# Changing a nanobody against a Salmonella LacI-family regulator

Our target was a LacI-family transcriptional regulator from Salmonella enterica I, possibly just one domain of it.

Target sequence: MDLTPTPLDMLVGFSHEKVGQATGEYLLSKGYRRPGLLWTADRRAAQRKQGLCSVLQRHAIHAVPQVDVPLPASLSLGRSGLSQLFDEGTFDVIVCSSDTLAQGAMMEAESRGCASRMI

Starting nanobody, numbered sequentially rather than by an antibody scheme: QVQLVESGGRLVQTGGSLRLSCAASGDTSNIIIHGWFRQAPGKEREFVAAIRWRNSYRYYADSVAGRFTISRDNAKNTVALQMNSLKPEDTAIYYCAAGRSGVSSDDWAYWGQGTQVTVSS

Computed backbone of the complex, before any changes:
Amino acid sequence: MDLTPTPLDMLVGFSHEKVGQATGEYLLSKGYRRPGLLWTADRRAAQRKQGLCSVLQRHAIHAVPQVDVPLPASLSLGRSGLSQLFDEGTFDVIVCSSDTLAQGAMMEAESRGCASRMI
Amino acid sequence: QVQLVESGGRLVQTGGSLRLSCAASGDTSNIIIHGWFRQAPGKEREFVAAIRWRNSYRYYADSVAGRFTISRDNAKNTVALQMNSLKPEDTAIYYCAAGRSGVSSDDWAYWGQGTQVTVSS
Repeated sequence: MDLTPTPLDMLVGFSHEKVGQATGEYLLSKGYRRPGLLWTADRRAAQRKQGLCSVLQRHAIHAVPQVDVPLPASLSLGRSGLSQLFDEGTFDVIVCSSDTLAQGAMMEAESRGCASRMI
Repeated sequence: QVQLVESGGRLVQTGGSLRLSCAASGDTSNIIIHGWFRQAPGKEREFVAAIRWRNSYRYYADSVAGRFTISRDNAKNTVALQMNSLKPEDTAIYYCAAGRSGVSSDDWAYWGQGTQVTVSS
């Protein structure tokens, strides 16, 4: 008998914060140390960002550059968001909360002739 | 070529408040982030708070979140740390720090000499 009182009780033990923590551990395992974040302003994405940043902070990456954009995500917000990030420093990886932002950011990077990595 | 000078550290009672200030001088055009670190006797220096110059994003260590507030005065090139609900474990030397453009965003290139904060029971 593998039942919980409700099916959702098992899913409540899973958190978007823990998904973000796994993302942070992945970035560190790949050797990335200078991430920039391009992020949507929804609650689930914010929980993932909190988890990601908590892992980075434990490894002395304390003040990760980031740009939050309003919903809905768009290619133009991806472009302008990456432009704002480049004013904040140099990066070895850009982490986007959505594929649409990532596509817009890649378009902006290509127009600048930048060799950036998107995840 | 950048000098950071902290001020405001003193003795306060538990539950009290204190405001630290950090003045930046010299060629500050490349500064992209300001922050505060602290070091208690016998402990490693730890991150406290930071603020980004261009977009004003603020960062806090978990141990101070909700009690401390970092702010800046754009016109004066100063950064302040408002510390409320102080506890004896907040006793430390507080250092202002700054990071510059063109390097890692976590590369704190400039440091002040520190200001002592002591919180008594």

Every structure and outcome here is a model's prediction, plausible but never verified by measurement.

## N55Y and Y57E

We begin in the binder's CDR2. Asn55 hydrogen-bonded to the backbone of target Gln66, while Tyr57 lay against Gln66 and bonded to Asp68. N55Y with Y57E on the target: a probable impairment.

Tyr55 reached target Gln84 and Asp87, but Glu57 kept only the packing against Gln66. An acid near Asp68 may have been repelled. The starting design remained our reference, the best so far.

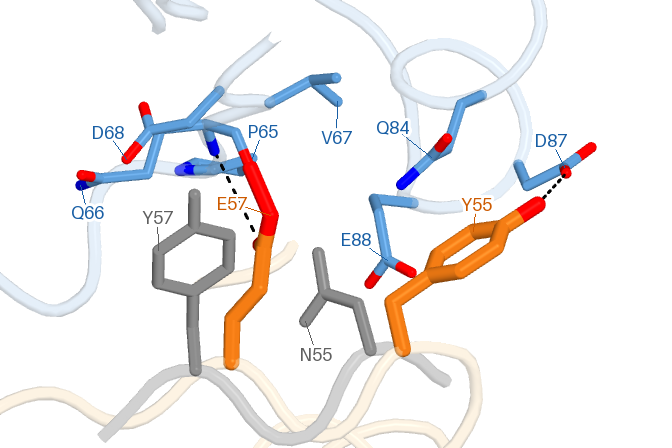
N55Y and Y57E near target Gln66, Asp68, Gln84 and Asp87, with old side chains gray, new ones orange and target residues blue. Throughout, dashed lines are the polar contacts of just the one model drawn; the text follows the consensus of the predictions, so the two can differ.

## I32V and S104G

The binder's Ile32, in CDR1, grazed target Glu88, and Ser104, in CDR3, grazed Arg34. Modelled with the target, the I32V and S104G variant seemed no different as a binder.

The smaller residues made the same faint contacts, so there was probably little to lose. Neither was kept.

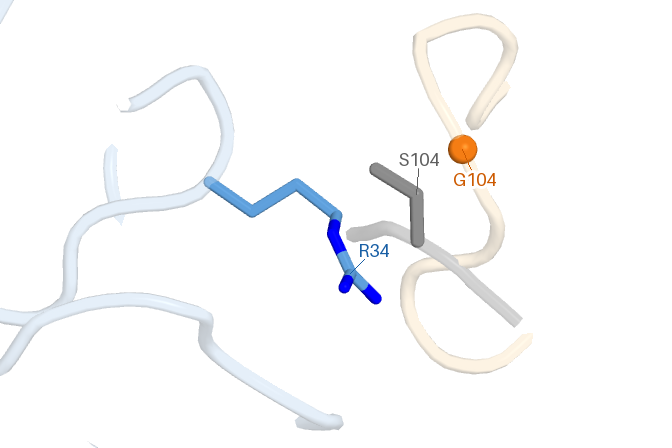
S104G beside target Arg34, with the old binder laid onto the new pose.

## V103G and W108F

In CDR3, Val103 only brushed target Thr90, and Trp108 had no lasting contact. V103G with W108F was worth a look, because it improved predicted binding.

Gly103 paired its backbone with those of target His62 and Ala63. Binder Gly102 and Ser105 gained backbone bonds to target Glu88 and Ala60, and Ser105 also bonded to His62. Losing the branched valine plausibly let the loop settle closer, although Phe108, still off the interface, may have contributed. This became the reference.

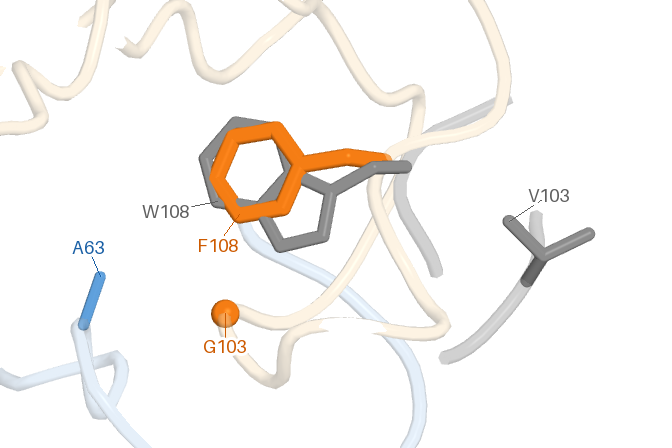
V103G and W108F with target Ala63, the old binder laid onto the new pose.

## N30G and S105D

The binder's Asn30, in CDR1, stood clear of the target, while Ser105 made those bonds to Ala60 and His62. Engineered into the reference, N30G and S105D tightened predicted binding.

Asp105 kept the bonds and also nestled against both target residues, though binder Tyr60 lost a bond to target Gln57. A carboxylate is a good partner for histidine, which may explain the gain, but the contact-free Gly30 came with it. Both were carried forward.

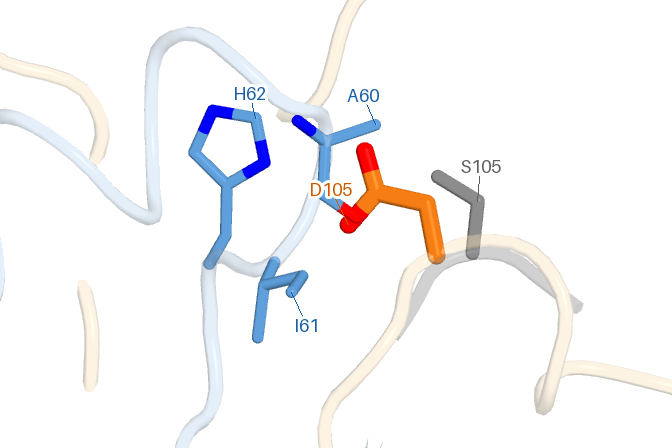
S105D beside target Ala60, Ile61 and His62.

## G103F and S104D

Binder Gly103 was paired with the backbone of target His62 and Ala63, and Ser104 skimmed Ala60 and Ile61. G103F with S104D on the target: probably a large impairment.

Asp104 made only glancing contact. Phe103 pressed against target Arg34, Pro35, Pro65 and Phe91, but the Ala63 pairing went, as did binder Asp105's hydrogen bonds. The ring may have wedged the loop out of place. We kept the reference.

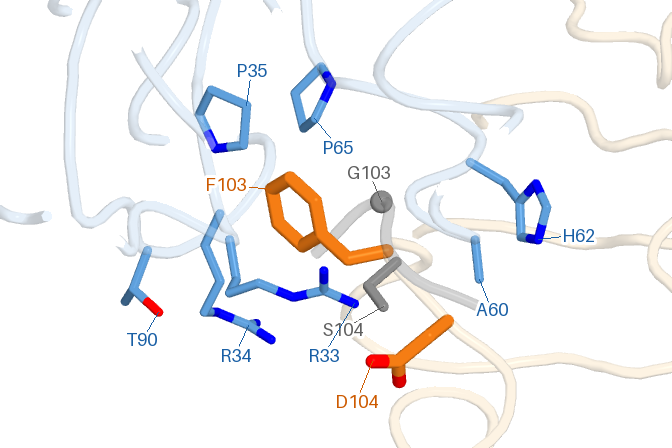
G103F and S104D among target Arg34, Pro35, Ala60, His62 and Pro65.

## I32N and N55S

Binder Ile32 now rested against Glu88, on a target helix, and Asn55 lightly touched Gln66 and Glu88. In the modelled complex, the I32N and N55S variant seemed a stronger binder.

Asn32 and the backbone of Ser55 both hydrogen-bonded to Glu88, and binder Tyr57 gained bonds to target Lys49 and Asp68. Polar donors probably suited the acid better than a hydrocarbon did. The pair entered the reference.

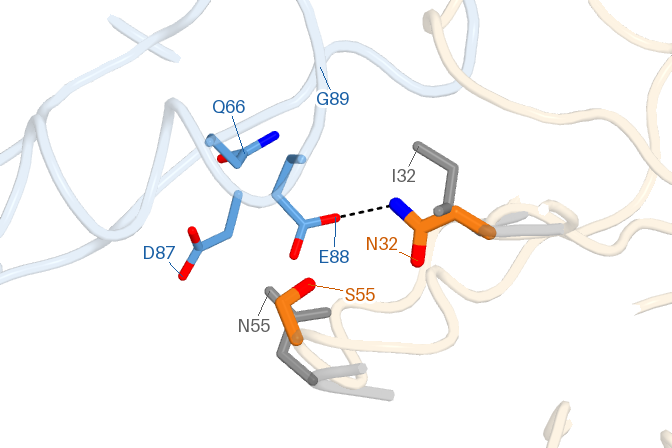
I32N and N55S near target Gln66, Asp87 and Glu88.

## I33V and S104A

The binder's Ile33, in CDR1, just reached target Ala63, and Ser104 bonded to the backbone of Ala60. I33V with S104A deserved a look, because it didn't move predicted binding.

Val33 stayed marginal, and Ala104 traded the bond for packing against target Ile61, apparently an even exchange. Neither was adopted.

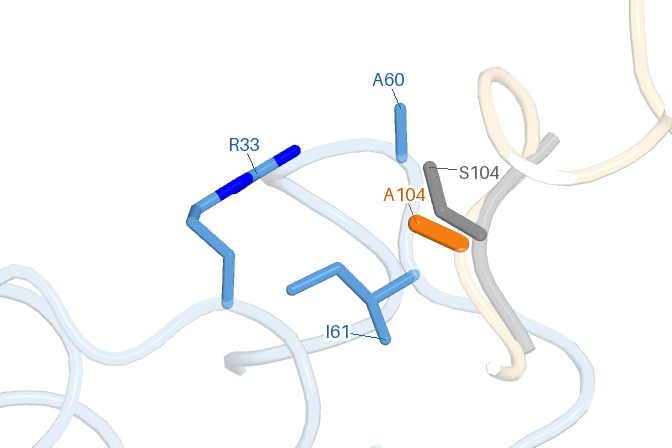
S104A near target Arg33, Ala60 and Ile61.

## R100K and S104A

In CDR3, Arg100 had no persistent partner, and Ser104 had its bond to target Ala60. Built into the reference, R100K and S104A preserved predicted binding.

Lys100 found no partner either, Ala104 again leaned on target Ile61, and binder Ser101 picked up a bond to Arg34. The hydroxyl at 104 looked dispensable. The reference stood.

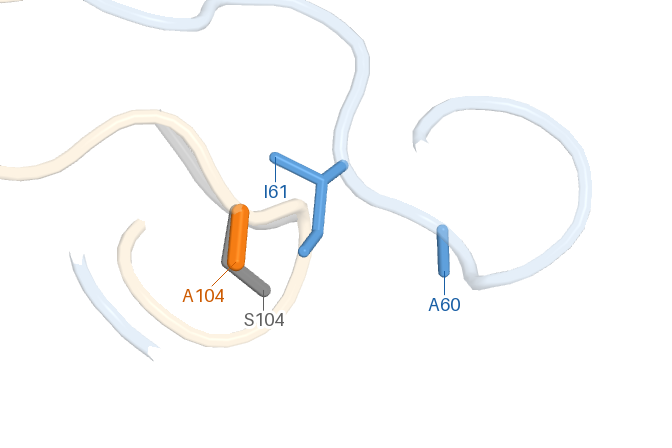
S104A beside target Ala60 and Ile61.

## Y57G and D107E

Binder Tyr57 bonded to target Lys49, Gln66 and Asp68, while Asp107, in CDR3, formed a salt bridge with Arg34. Y57G with D107E on the target: a likely impairment.

Glu107 kept the bridge, but Gly57 had nothing with which to reach the target strand carrying Gln66 and Asp68. That seems the likelier cause. Both were set aside.

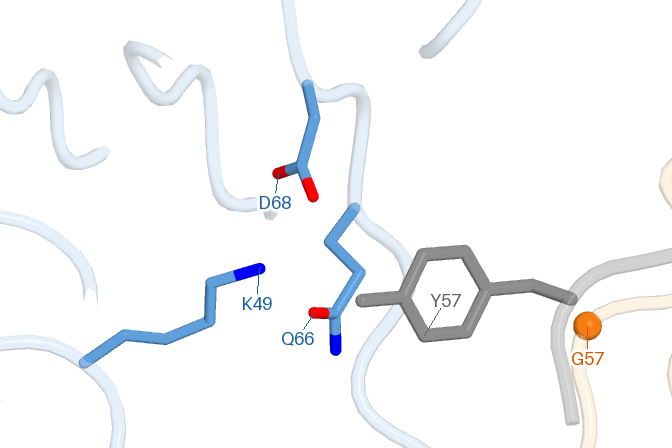
Y57G facing target Lys49, Gln66 and Asp68.

## Y57T and D107Y

These changes replaced the same binder residues, Tyr57 at the strand and Asp107 opposite target Arg34. Modelled with the target, the Y57T and D107Y variant seemed a far weaker binder.

The model could not place it reliably, so we have no new contacts to read. Threonine is short and tyrosine uncharged, so both attachments may have gone at once. The reference stayed.

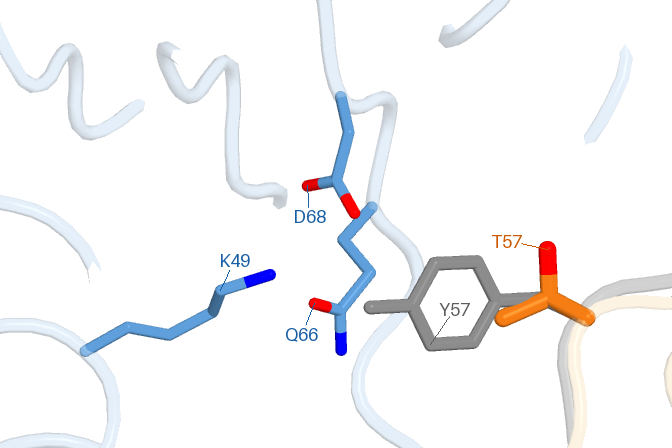
Y57T near target Lys49, Gln66 and Asp68, with the variant laid onto the earlier design's pose.

## R52G, S104Q and D105Y

The binder's Arg52, in CDR2, bonded to the backbones of target Ala63 and Glu88, lay against Pro65 and formed a salt bridge with Glu88. Ser104 bonded to Ala60, and Asp105 held Ala60 and His62. R52G, S104Q and D105Y merited a look, because together they sharply impaired predicted binding.

Gly52 lost contact, Tyr105 hardly reached Ala60, and Gln104 rested on target Ile61. Stripping polar anchors from both loops probably outweighed that packing. None was kept.

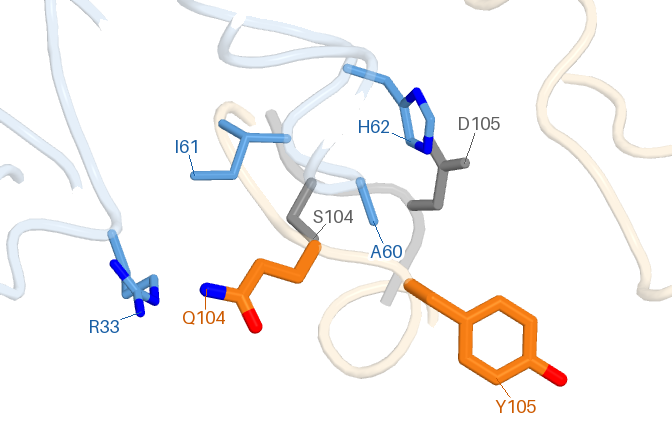
S104Q and D105Y near target Arg33, Ala60, Ile61 and His62.

## Y59F and G102R

In CDR2, Tyr59 lay against target Ala63 and Val64 and bonded to the Val64 backbone. Gly102, in CDR3, sat lightly among target Arg34, Ala63, Pro65 and Glu88. Introduced into the reference, Y59F and G102R greatly loosened predicted binding.

Phe59 kept the packing but had no hydroxyl for the bond. Arg102 lay against target Thr90, and binder Gly103 lost its pairing with His62, suggesting crowding. Either change could have been responsible, and both were dropped.

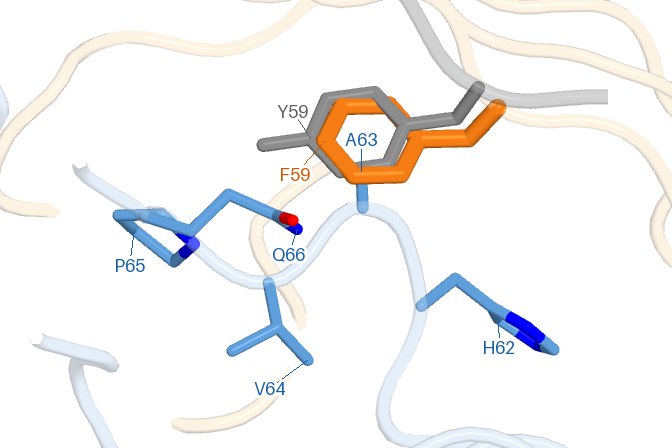
Y59F along the target stretch from His62 to Gln66.

## R54N and Y57S

Binder Arg54, in CDR2, bonded to the backbone of target Asp87, and Tyr57 engaged Lys49, Gln66 and Asp68. R54N with Y57S on the target: a probable impairment.

Asn54 scarcely met Asp87, and Ser57 had no stable contact. Both were presumably too short, and new CDR3 contacts with target Arg33 and Thr90 did not compensate. The reference was unchanged.

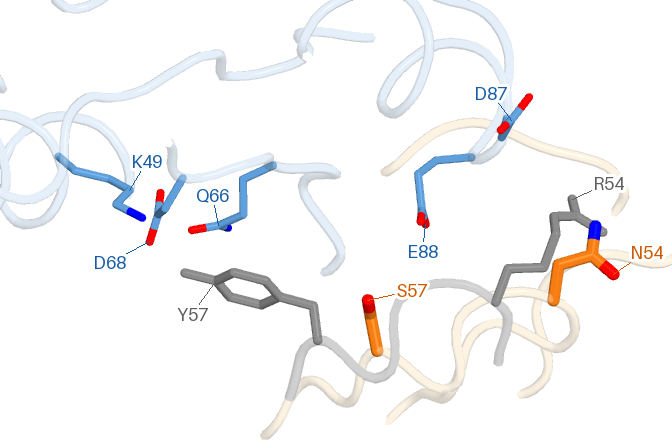
R54N and Y57S near target Lys49, Gln66, Asp68 and Asp87.

## R52F and D105N

Binder Arg52 linked target Ala63, Pro65 and Glu88, while Asp105 held Ala60 and His62. In the modelled complex, the R52F and D105N variant seemed a much weaker binder.

Asn105 retained the hydrogen bonds. Phe52 lay against Ala63 and Pro65 but made no polar contact, and binder Tyr57 lost its bonds too. That points toward the missing arginine, though the lost charge at 105 could matter. We kept neither.

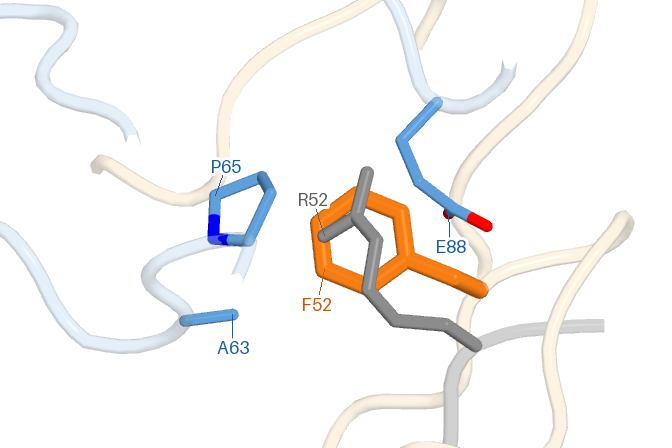
R52F beside target Ala63, Pro65 and Glu88.

## Y57R, S101G and S104A

Binder Tyr57 bonded to target Lys49, Gln66 and Asp68. In CDR3, Ser101 brushed target Arg34, Glu88 and Gly89, and Ser104 bonded to Ala60. Y57R, S101G and S104A were worth a look, because together they improved predicted binding.

Arg57 kept hold of Gln66 and formed a salt bridge with Asp68, despite the nearby positive Lys49. Gly101 and Gly102 bonded through their backbones to target Thr90, while Ala104 made only slight contact. Several interactions with Glu88 went, including binder Arg52's salt bridge. Since S104A had looked neutral in other pairings, the gain likely came from 57, 101 or both. All three entered the reference.

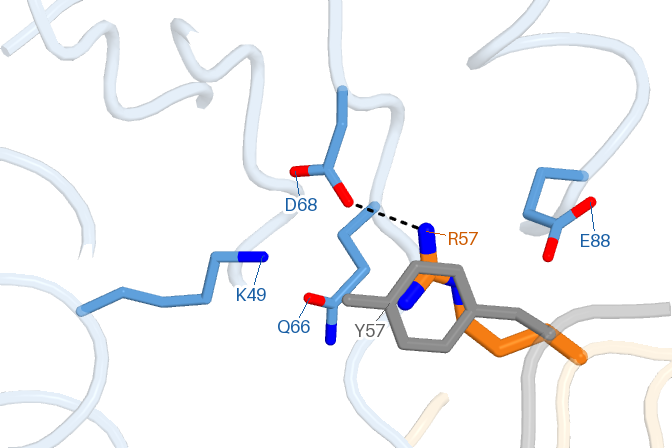
Y57R near target Lys49, Gln66, Asp68 and Glu88.

## G101S and D107G

Binder Gly101 paired with the backbone of target Thr90, and Asp107 lay against Arg34 in a salt bridge. Engineered into the reference, G101S and D107G loosened predicted binding considerably.

Neither new residue held a contact, and binder Gly102 and Gly103 lost their bonds to Thr90 and His62. Earlier references had accommodated Ser101, so the missing bridge probably added to the damage. Both were discarded.

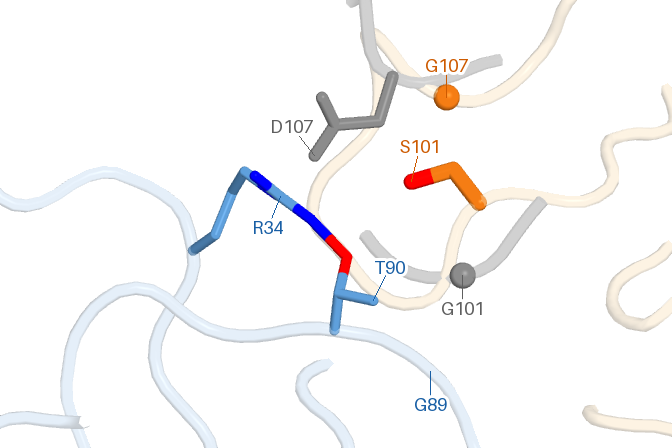
G101S and D107G near target Arg34, Gly89 and Thr90.

## R52Y, R57Y and G101T

Binder Arg52 bonded to the backbones of target Ala63 and Glu88, Arg57 bridged to Asp68, and Gly101 paired with Thr90. R52Y, R57Y and G101T on the target: probably a severe impairment.

Tyr52 kept the Ala63 bond but lost the one to Glu88, and Tyr57 held only Gln66. With Thr101, the CDR3 backbone bonds to Thr90 and His62 disappeared. Lost charge and a crowded loop may both have counted. The reference stayed.

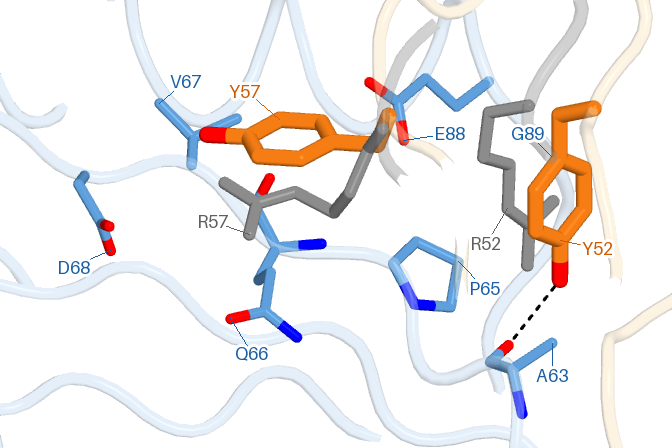
R52Y and R57Y near target Ala63, Pro65, Gln66, Asp68 and Glu88.

## S55G and R100G

The binder's Ser55 hydrogen-bonded to target Glu88, and Arg100 only grazed Thr90. Modelled with the target, the S55G and R100G variant seemed a weaker binder.

Gly55 lost the bond and Gly100 made no steady contact. The missing hydroxyl may explain it, or another glycine may have left CDR3 too floppy. Neither was carried forward.

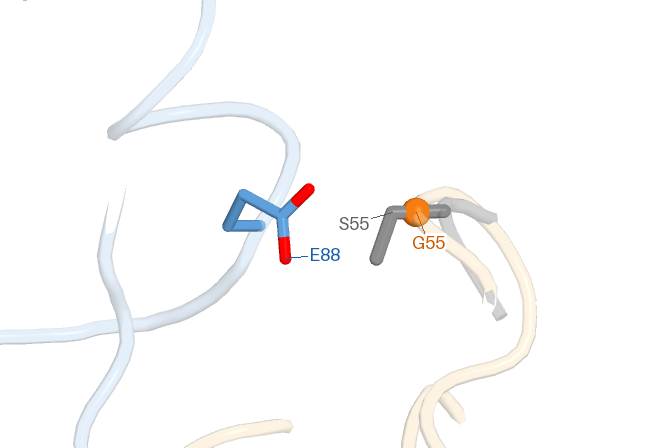
S55G beside target Glu88.

## What this target wants from a binder

The best design overall carried N30G, I32N, N55S, Y57R, S101G, V103G, S104A, S105D and W108F. It was predicted to bind far better than the starting nanobody, with a confidently modelled interface.

Final sequence: QVQLVESGGRLVQTGGSLRLSCAASGDTSGINIHGWFRQAPGKEREFVAAIRWRSSRRYYADSVAGRFTISRDNAKNTVALQMNSLKPEDTAIYYCAAGRGGGADDDFAYWGQGTQVTVSS

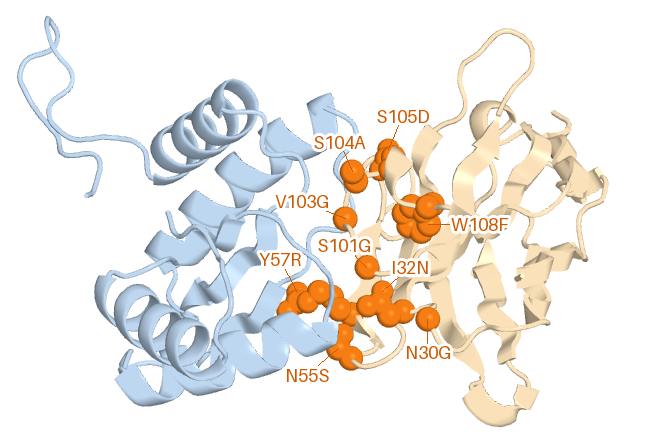
The whole final complex, target pale blue and binder pale orange, with side chains that differ from the start as orange spheres.

In CDR3, the predictions favored glycines at 101 to 103, whose backbone met target Thr90, His62 and Ala63. They favored aspartate at 105 for His62 and an acid at 107 for Arg34. Position 104 tolerated small residues.

In CDR2, they favored Arg52 spanning target Ala63, Pro65 and Glu88, and Tyr59 with its hydroxyl on the Val64 backbone. Position 57 wanted a long hydrogen-bond donor for Gln66 and Asp68, with arginine in the best design. Small polar residues, the binder's Asn32 and Ser55, suited target Glu88, and framework Phe47 rested against His62.

Most changes came in groups, so these individual preferences are inferences. The predictions argued against bulk in the glycine stretch, short or acidic residues at 57, replacing Arg52, and removing the charge at 107. Above all, they argued against giving up hydrogen bonds to the target's backbone in exchange for aromatic packing.